Engineer: The most distinctive residue of this site on cereblon, from the aphid Schizaphis graminum, is a loop histidine with several side chains of our nanobody gathered around it.

The target sequence is: MQKFMCARSGCGIPICNMSNVFPMSPEGPQGTYCNSWGKIHDMITVTELDEDLNVTTVGTPSTECCWFPGYQWTIIMCPNCHSHLGWNYLVEDNLPLTPKLFYGLCVSAITSIKDYLVPDRERLEEINDGEMLITF

The starting nanobody is: EVQLQASGGGLVQAGGSLRLSCAASRSLSDFISMGWYRQAPGKQRELVASIFIDGKTNYPDSVKGRFAISRDNAENTVYLQMNSLKPEDTAVYYCNTILDADEEFWGQGTQVTVSS

In silico complex, binder last:
Amino acid sequence: MQKFMCARSGCGIPICNMSNVFPMSPEGPQGTYCNSWGKIHDMITVTELDEDLNVTTVGTPSTECCWFPGYQWTIIMCPNCHSHLGWNYLVEDNLPLTPKLFYGLCVSAITSIKDYLVPDRERLEEINDGEMLITF
Amino acid sequence: EVQLQASGGGLVQAGGSLRLSCAASRSLSDFISMGWYRQAPGKQRELVASIFIDGKTNYPDSVKGRFAISRDNAENTVYLQMNSLKPEDTAVYYCNTILDADEEFWGQGTQVTVSS
């Protein structure tokens, strides 16, 4: 099973299974969003992170400029290297929305590893220095 | 766009103390985190301390209780107080700031050498 890994050089800890990707918007699981500081992020939504991953949350939950109506966001950071991974999103005040909790991961913060069972035997080179080729 | 000026390294005897400083060219409130990392010869760069925008701090077990990160928002400066230094703390120390997943900035290294 392929996993997203922390992309920061020298880190590479596992974040979640790629099978956890889900479409939180009609346009699909990946989108481009502008944050409250005017910075544009390419983000992918996942249902859950790895069970043993204790991400560091920063600040308190906020609804300000939230990209998903009915949710509040909190910044999440890699617990190993403290890079910015993205946000968790929690449903406000018992609204009848599903899912109750999900995560938005900045695409620049994650990478993937090659499948150990190499279904594409034609893959010959790594694109990044020591990093696995990302295939979506 | 962001300049980080690290200072305060030097030679110190085991058991001694040093204080590192990292002056930023812009408000510390712009960053979601600031941190100190170190790299010894032949090793990968490793996290030593972080302070987040909400004031939370984090340390690896190797330095917990001996090192303390702090900040002075008025001076746009982050500090690393290093106490009870050991020879294994010998490394080049780098400060780092994170705006977000796409943008982080590194200062120049400052050498810390701990003699036995």

Numbering runs sequentially along each chain, without an antibody scheme. How does the pair fit together?

Analyst: All structures and binding outcomes here are computed predictions, not measurements. That histidine is target His82, contacted by binder Leu47, Ser50, Phe52 and Asn58. The binder's CDR1 and CDR2 loops cover a largely nonpolar patch formed by target Thr56, Val58, Ile75 and Met77. CDR3 lies against target His84 and brings acidic side chains to target Lys39 and Arg8.

Engineer: Each mutant is compared with the parent sequence, meaning the best design so far. What does p.Phe52Tyr do in CDR2?

Analyst: The modelled interface improves. Phenylalanine packs against target Thr56, Val58, Met77 and His82. Tyrosine keeps the ring against Thr56, Val58 and Met77 and adds a hydrogen bond to His82, while binder Ser50 loses its own bond and packing there. One side chain now serves both the nonpolar patch and the polar histidine, which probably explains the gain. Tyr52 enters the parent sequence.

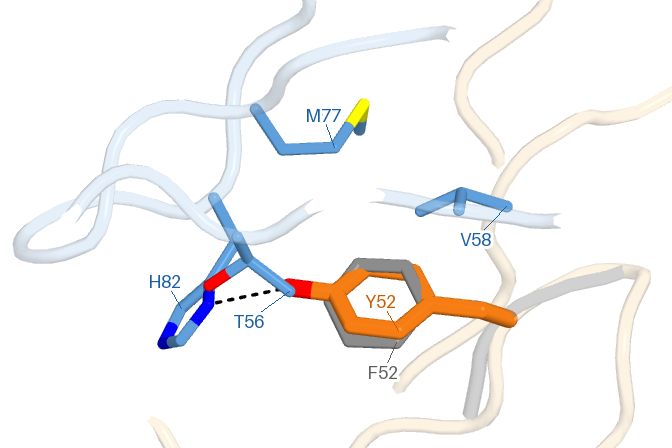
The p.Phe52Tyr mutation beside target Thr56, Val58, Met77 and His82, with the old side chain gray, the new one orange and target residues blue. Dashes in these pictures mark polar contacts in a single prediction; the text follows the consensus of the predictions, so the two can differ.

Engineer: And p.Lys56Asn, further along that loop?

Analyst: Predicted affinity falls. Binder Lys56 hydrogen bonds to the backbone of target Thr57, whereas asparagine makes no lasting contact. It can form hydrogen bonds too, but may be too short to reach. Lys56 stays.

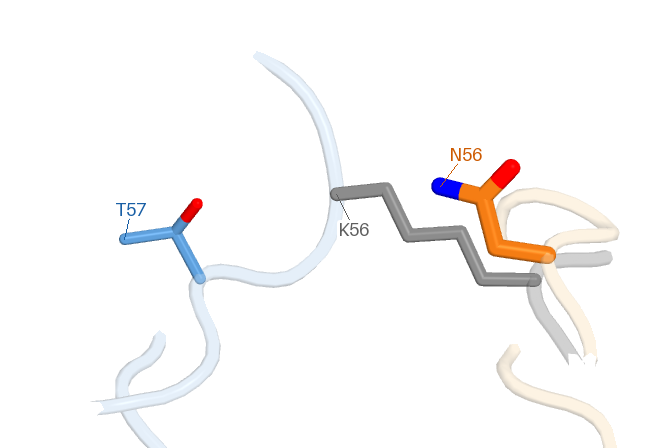
The p.Lys56Asn mutation with target Thr57.

Engineer: What about p.Tyr52Lys?

Analyst: It is predicted to destabilize the complex severely. Tyrosine's packing and its bond to target His82 give way to a model with no reliable placement of the binder. A flexible, charged chain is presumably a poor substitute for a flat ring against valine and methionine.

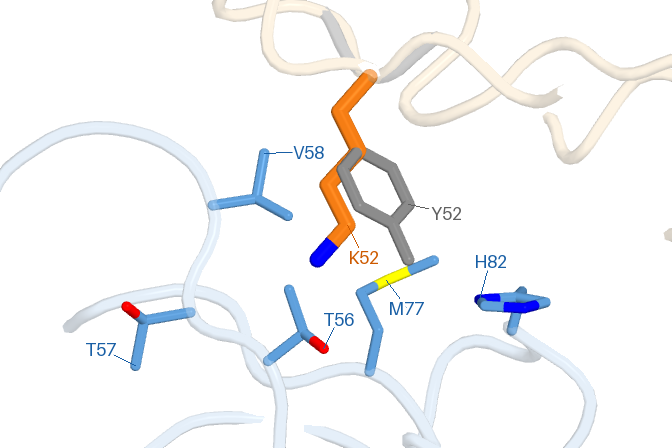
The p.Tyr52Lys mutant laid onto the parent's pose, with target Thr56, Thr57, Val58, Met77 and His82.

Engineer: In CDR3, how does p.Asp100Ser fare?

Analyst: Predicted binding is much weaker. In the parent sequence, Asp100 forms a salt bridge with target Lys39 and rests against His41. Serine only grazes those residues and His84. Binder Glu103 gains packing against Lys39, but that apparently cannot make up for the missing charge pair.

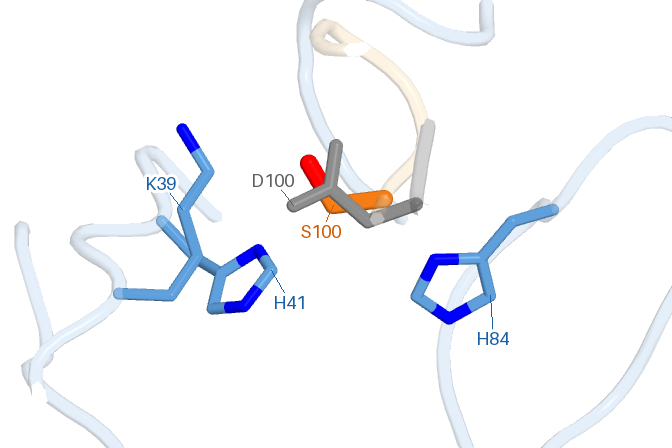
The p.Asp100Ser mutation with target Lys39, His41 and His84.

Engineer: What happens with p.Tyr52Ser?

Analyst: The modelled interface deteriorates sharply, and the binder's position becomes uncertain. Serine has a hydroxyl, as tyrosine does, but lacks the ring that covers target Thr56, Val58 and Met77 and carries that hydroxyl out to His82. With the lysine result, this suggests that the aromatic ring is the foundation and the hydrogen bond a refinement.

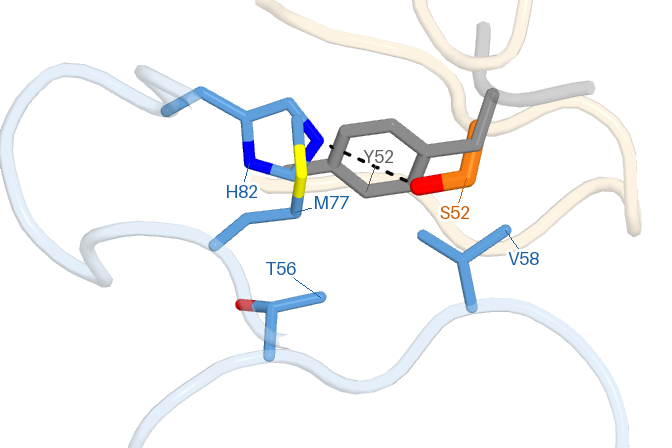
The p.Tyr52Ser mutation with target Thr56, Val58, Met77 and His82.

Engineer: And p.Ala101Tyr in CDR3?

Analyst: Predicted affinity falls steeply. Binder Ala101 fits against target His84 and Cys106, with its backbone hydrogen bonded to His84. The tyrosine mutant yields no dependable arrangement to inspect. A backbone that approaches the target so closely probably leaves too little room for a large ring.

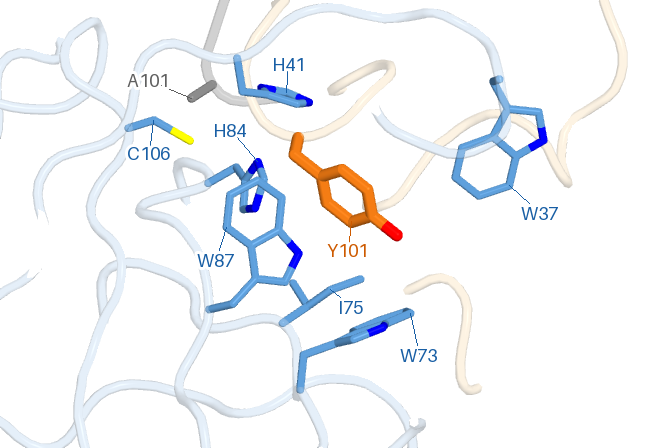
The p.Ala101Tyr mutant laid onto the parent's pose, with target Trp37, His41, Trp73, Ile75, His84, Trp87 and Cys106.

Engineer: Next door, what does p.Asp102Trp do?

Analyst: It is predicted to impair binding. Aspartate packs and forms a salt bridge with target Lys39, and hydrogen bonds to Ser108. Tryptophan instead leans on His41 and Ser108. Binder Asp100 also loses its Lys39 bridge and His41 packing, gaining a hydrogen bond to target Asn35. Binder Asp30 and Glu103 pick up packing on target Trp37 and Lys39, respectively, but the added contact seems a poor exchange for the salt bridges.

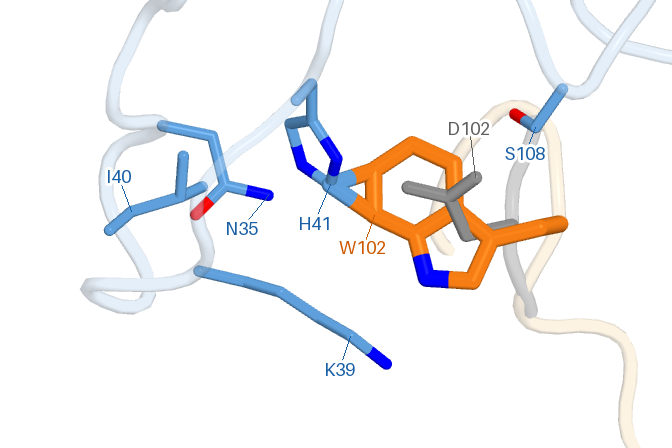
The p.Asp102Trp mutation with target Asn35, Lys39, Ile40, His41 and Ser108.

Engineer: Over in CDR1, what about p.Ile32Leu?

Analyst: Predicted binding is weaker. Both isomers pack against target Ile75, Met77 and His84, so the direct contacts do not explain it. Nearby, binder Tyr52 loses its hydrogen bond to target His82, while binder Ser33 and Tyr37 gain bonds to that histidine. Leucine's different branching may shift how the binder sits. Ile32 stays.

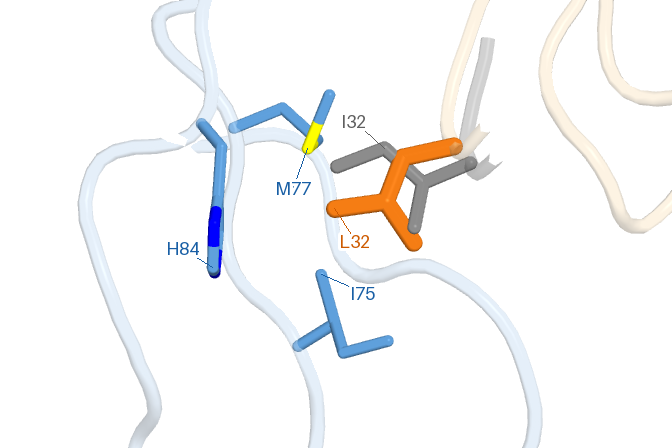
The p.Ile32Leu mutation with target Ile75, Met77 and His84.

Engineer: How does p.Asp102Thr compare with the parent sequence?

Analyst: Here the modelled interface deteriorates greatly. Threonine only brushes target Ile40, His41 and Ser108, losing aspartate's salt bridge to Lys39 and hydrogen bond to Ser108. Binder Asp100 again loses its bridge as well. Both replacements suggest that Asp102 helps organize the acidic cluster, and tryptophan may suffer less because it offers some packing in return.

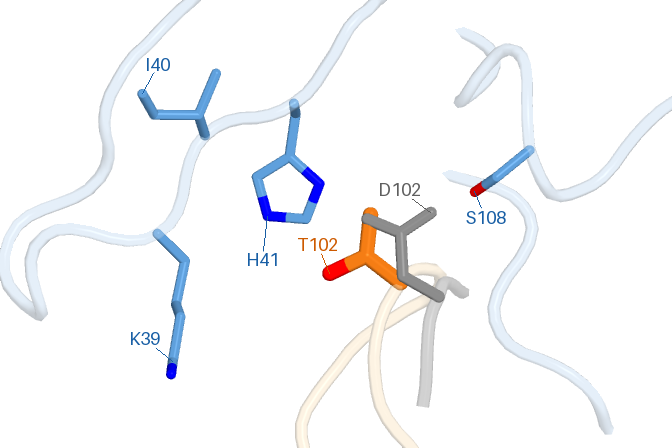
The p.Asp102Thr mutation with target Lys39, Ile40, His41 and Ser108.

Engineer: And p.Asp100Gly?

Analyst: The mutation is predicted to impair binding heavily. Glycine gives up the bridge to target Lys39 and the packing on His41, leaving a faint touch on His84. Binder Glu103 gains packing on Lys39, but Asp102 loses its bridge. The two aspartates appear to support each other, and the parent sequence keeps both.

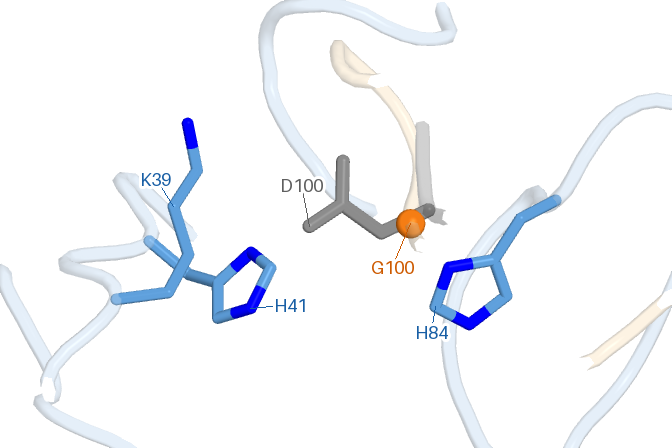
The p.Asp100Gly mutation with target Lys39, His41 and His84.

Engineer: What does p.Ile98Leu do, earlier in CDR3?

Analyst: Predicted affinity is essentially unchanged. Isoleucine skims target Arg8, His82, Ser83 and His84, while leucine packs against Ser83 and His84. Binder Leu99 also gains packing on target Trp37, and Glu103 on Lys39, but Asp100 loses its salt bridge. The gains and the loss may cancel, and the mutation is not carried forward.

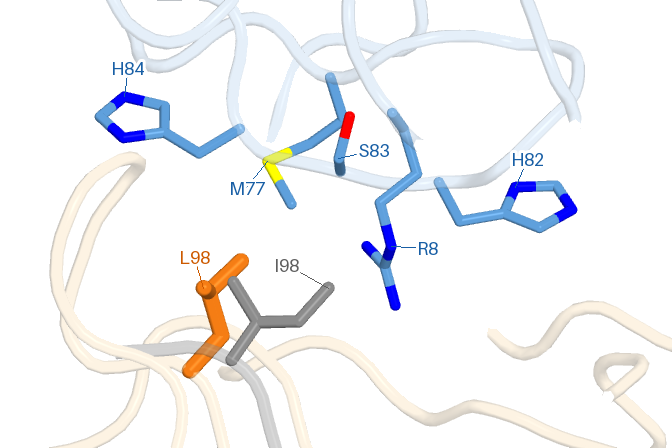
The p.Ile98Leu mutation with target Arg8, Met77, His82, Ser83 and His84.

Engineer: Back in CDR2, what about p.Asn58Tyr?

Analyst: The modelled interface holds about steady. Binder Asn58 packs against target His82, and tyrosine does the same without finding another partner. There seems to be room for a ring but little reward for it, so Asn58 stays.

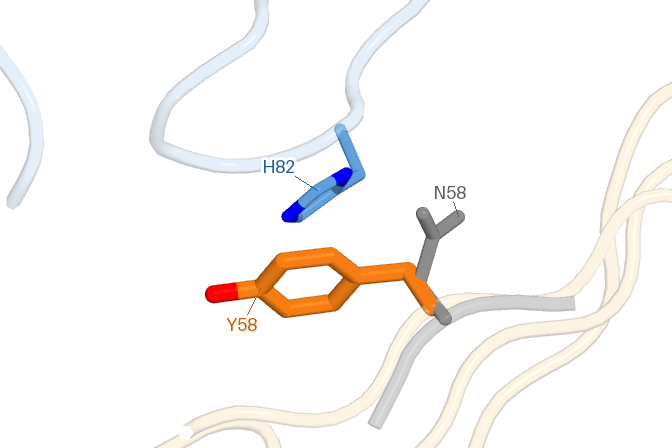
The p.Asn58Tyr mutation with target His82.

Engineer: And p.Asn58Ser?

Analyst: This one is predicted to destabilize the complex. Serine scarcely reaches target His82, where asparagine and tyrosine both pack. Across these side chains, sufficient length appears to matter more than the particular chemistry.

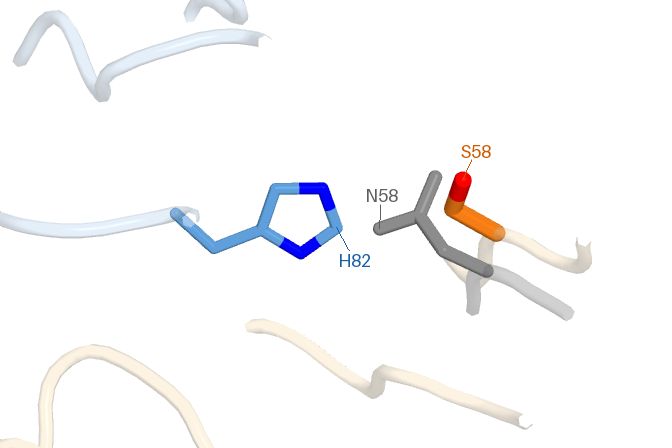
The p.Asn58Ser mutation with target His82.

Engineer: How does p.Ala101Gly fare?

Analyst: Predicted binding is far weaker, and no trustworthy pose emerges. Glycine could in principle keep the backbone bond to target His84, but it removes the methyl group nestled against His84 and Cys106 and makes the loop more flexible. Given the tyrosine result, this looks like a snug space that needs filling with something small.

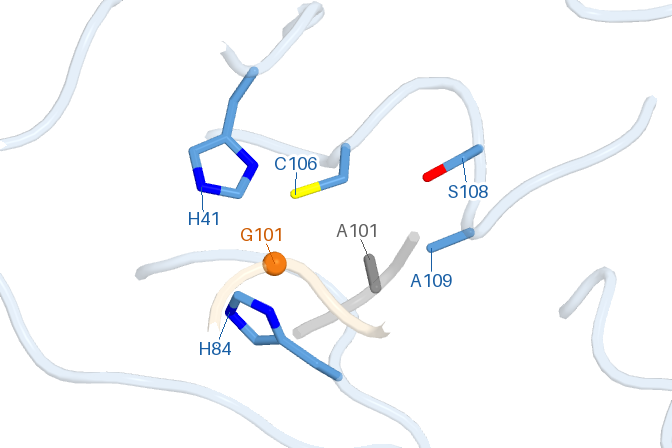
The p.Ala101Gly mutant laid onto the parent's pose, with target His41, His84, Cys106, Ser108 and Ala109.

Engineer: What happens with p.Asp30Tyr in CDR1?

Analyst: Predicted affinity rises. Binder Asp30 has no persistent contact, and tyrosine only lightly touches target Trp37. The clearer change is in CDR3, where Ala101 gains a backbone hydrogen bond to target Ser108 and packing against Ala109. The benefit may therefore be indirect, through better seating of that loop, though the contacts do not show how. Tyr30 joins Tyr52 in the parent sequence.

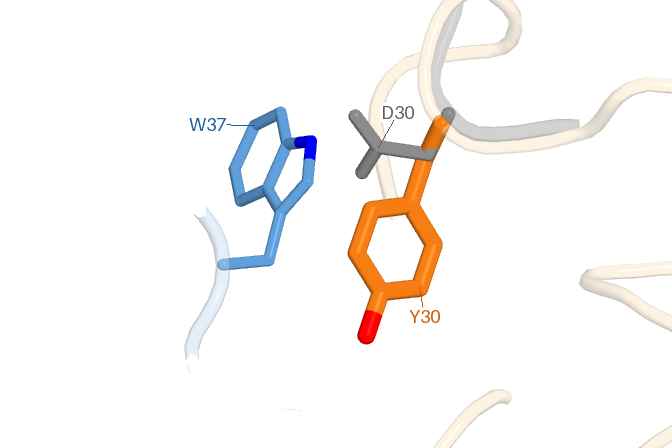
The p.Asp30Tyr mutation with target Trp37.

Engineer: And p.Ile32Glu on that parent?

Analyst: It is predicted to destabilize the complex greatly. Isoleucine sits against target Ile75, Met77 and His84, whereas the glutamate mutant cannot be placed with confidence. Burying a carboxylate against this largely nonpolar surface would cost it its water without a clear charge partner. Alongside leucine, the result suggests that both hydrophobicity and shape count here.

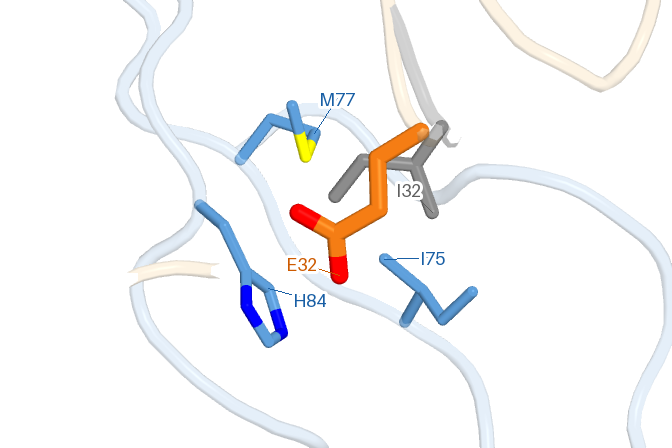
The p.Ile32Glu mutant laid onto the parent's pose, with target Ile75, Met77 and His84.

Engineer: What does p.Ser50Ile do in CDR2?

Analyst: Predicted binding stays about the same. Binder Ser50 makes only glancing contact with target His82 in the parent sequence, and isoleucine packs against it. However, binder Asn58 loses its packing there, and Ala101 loses contact with target Ala109. This looks like an even trade, and Ser50 stays.

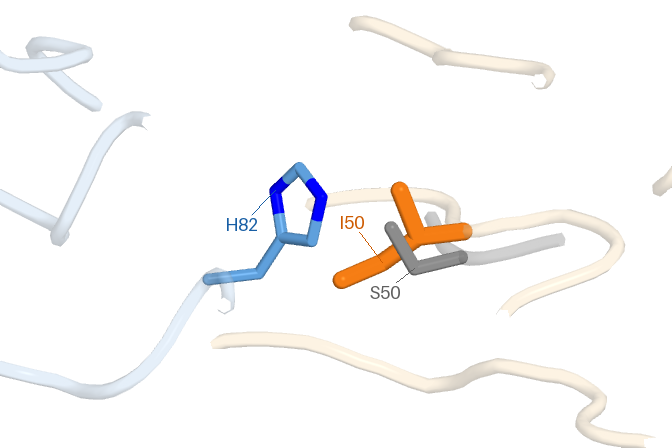
The p.Ser50Ile mutation with target His82.

Engineer: Which design comes out best overall?

Analyst: The one carrying p.Asp30Tyr+p.Phe52Tyr. Its predicted binding is much stronger than that of the starting nanobody, although confidence in the modelled interface is only moderate.

Its sequence is: EVQLQASGGGLVQAGGSLRLSCAASRSLSYFISMGWYRQAPGKQRELVASIYIDGKTNYPDSVKGRFAISRDNAENTVYLQMNSLKPEDTAVYYCNTILDADEEFWGQGTQVTVSS

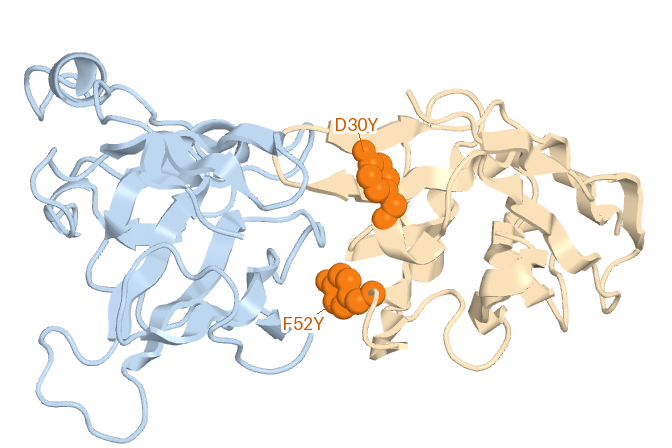
The whole final complex, with the target pale blue, the binder pale orange and the side chains that differ from the start as orange spheres.

Engineer: So what does this target want from a binder?

Analyst: The predictions favor an aromatic ring at binder position 52, best as tyrosine, covering target Thr56, Val58 and Met77 and hydrogen bonding to His82. They favor isoleucine at 32 against target Ile75, Met77 and His84, lysine at 56 reaching the target backbone, and enough side chain at 58 to meet His82.

In CDR3, they favor alanine at 101, flanked by aspartates at 100 and 102 that pair with target Lys39. Binder Glu103 and Glu104 also form salt bridges, with target Lys39 and Arg8 respectively, though neither is tested by mutation. Tyrosine is preferred to aspartate at 30, perhaps indirectly, while the swaps at 50 and 98 make little difference.

The predictions argue against putting charge on the nonpolar patch, removing the ring at 52, shortening the side chains at 56 or 58, replacing either CDR3 aspartate with a neutral residue, and exchanging Ala101 for glycine or a bulky ring.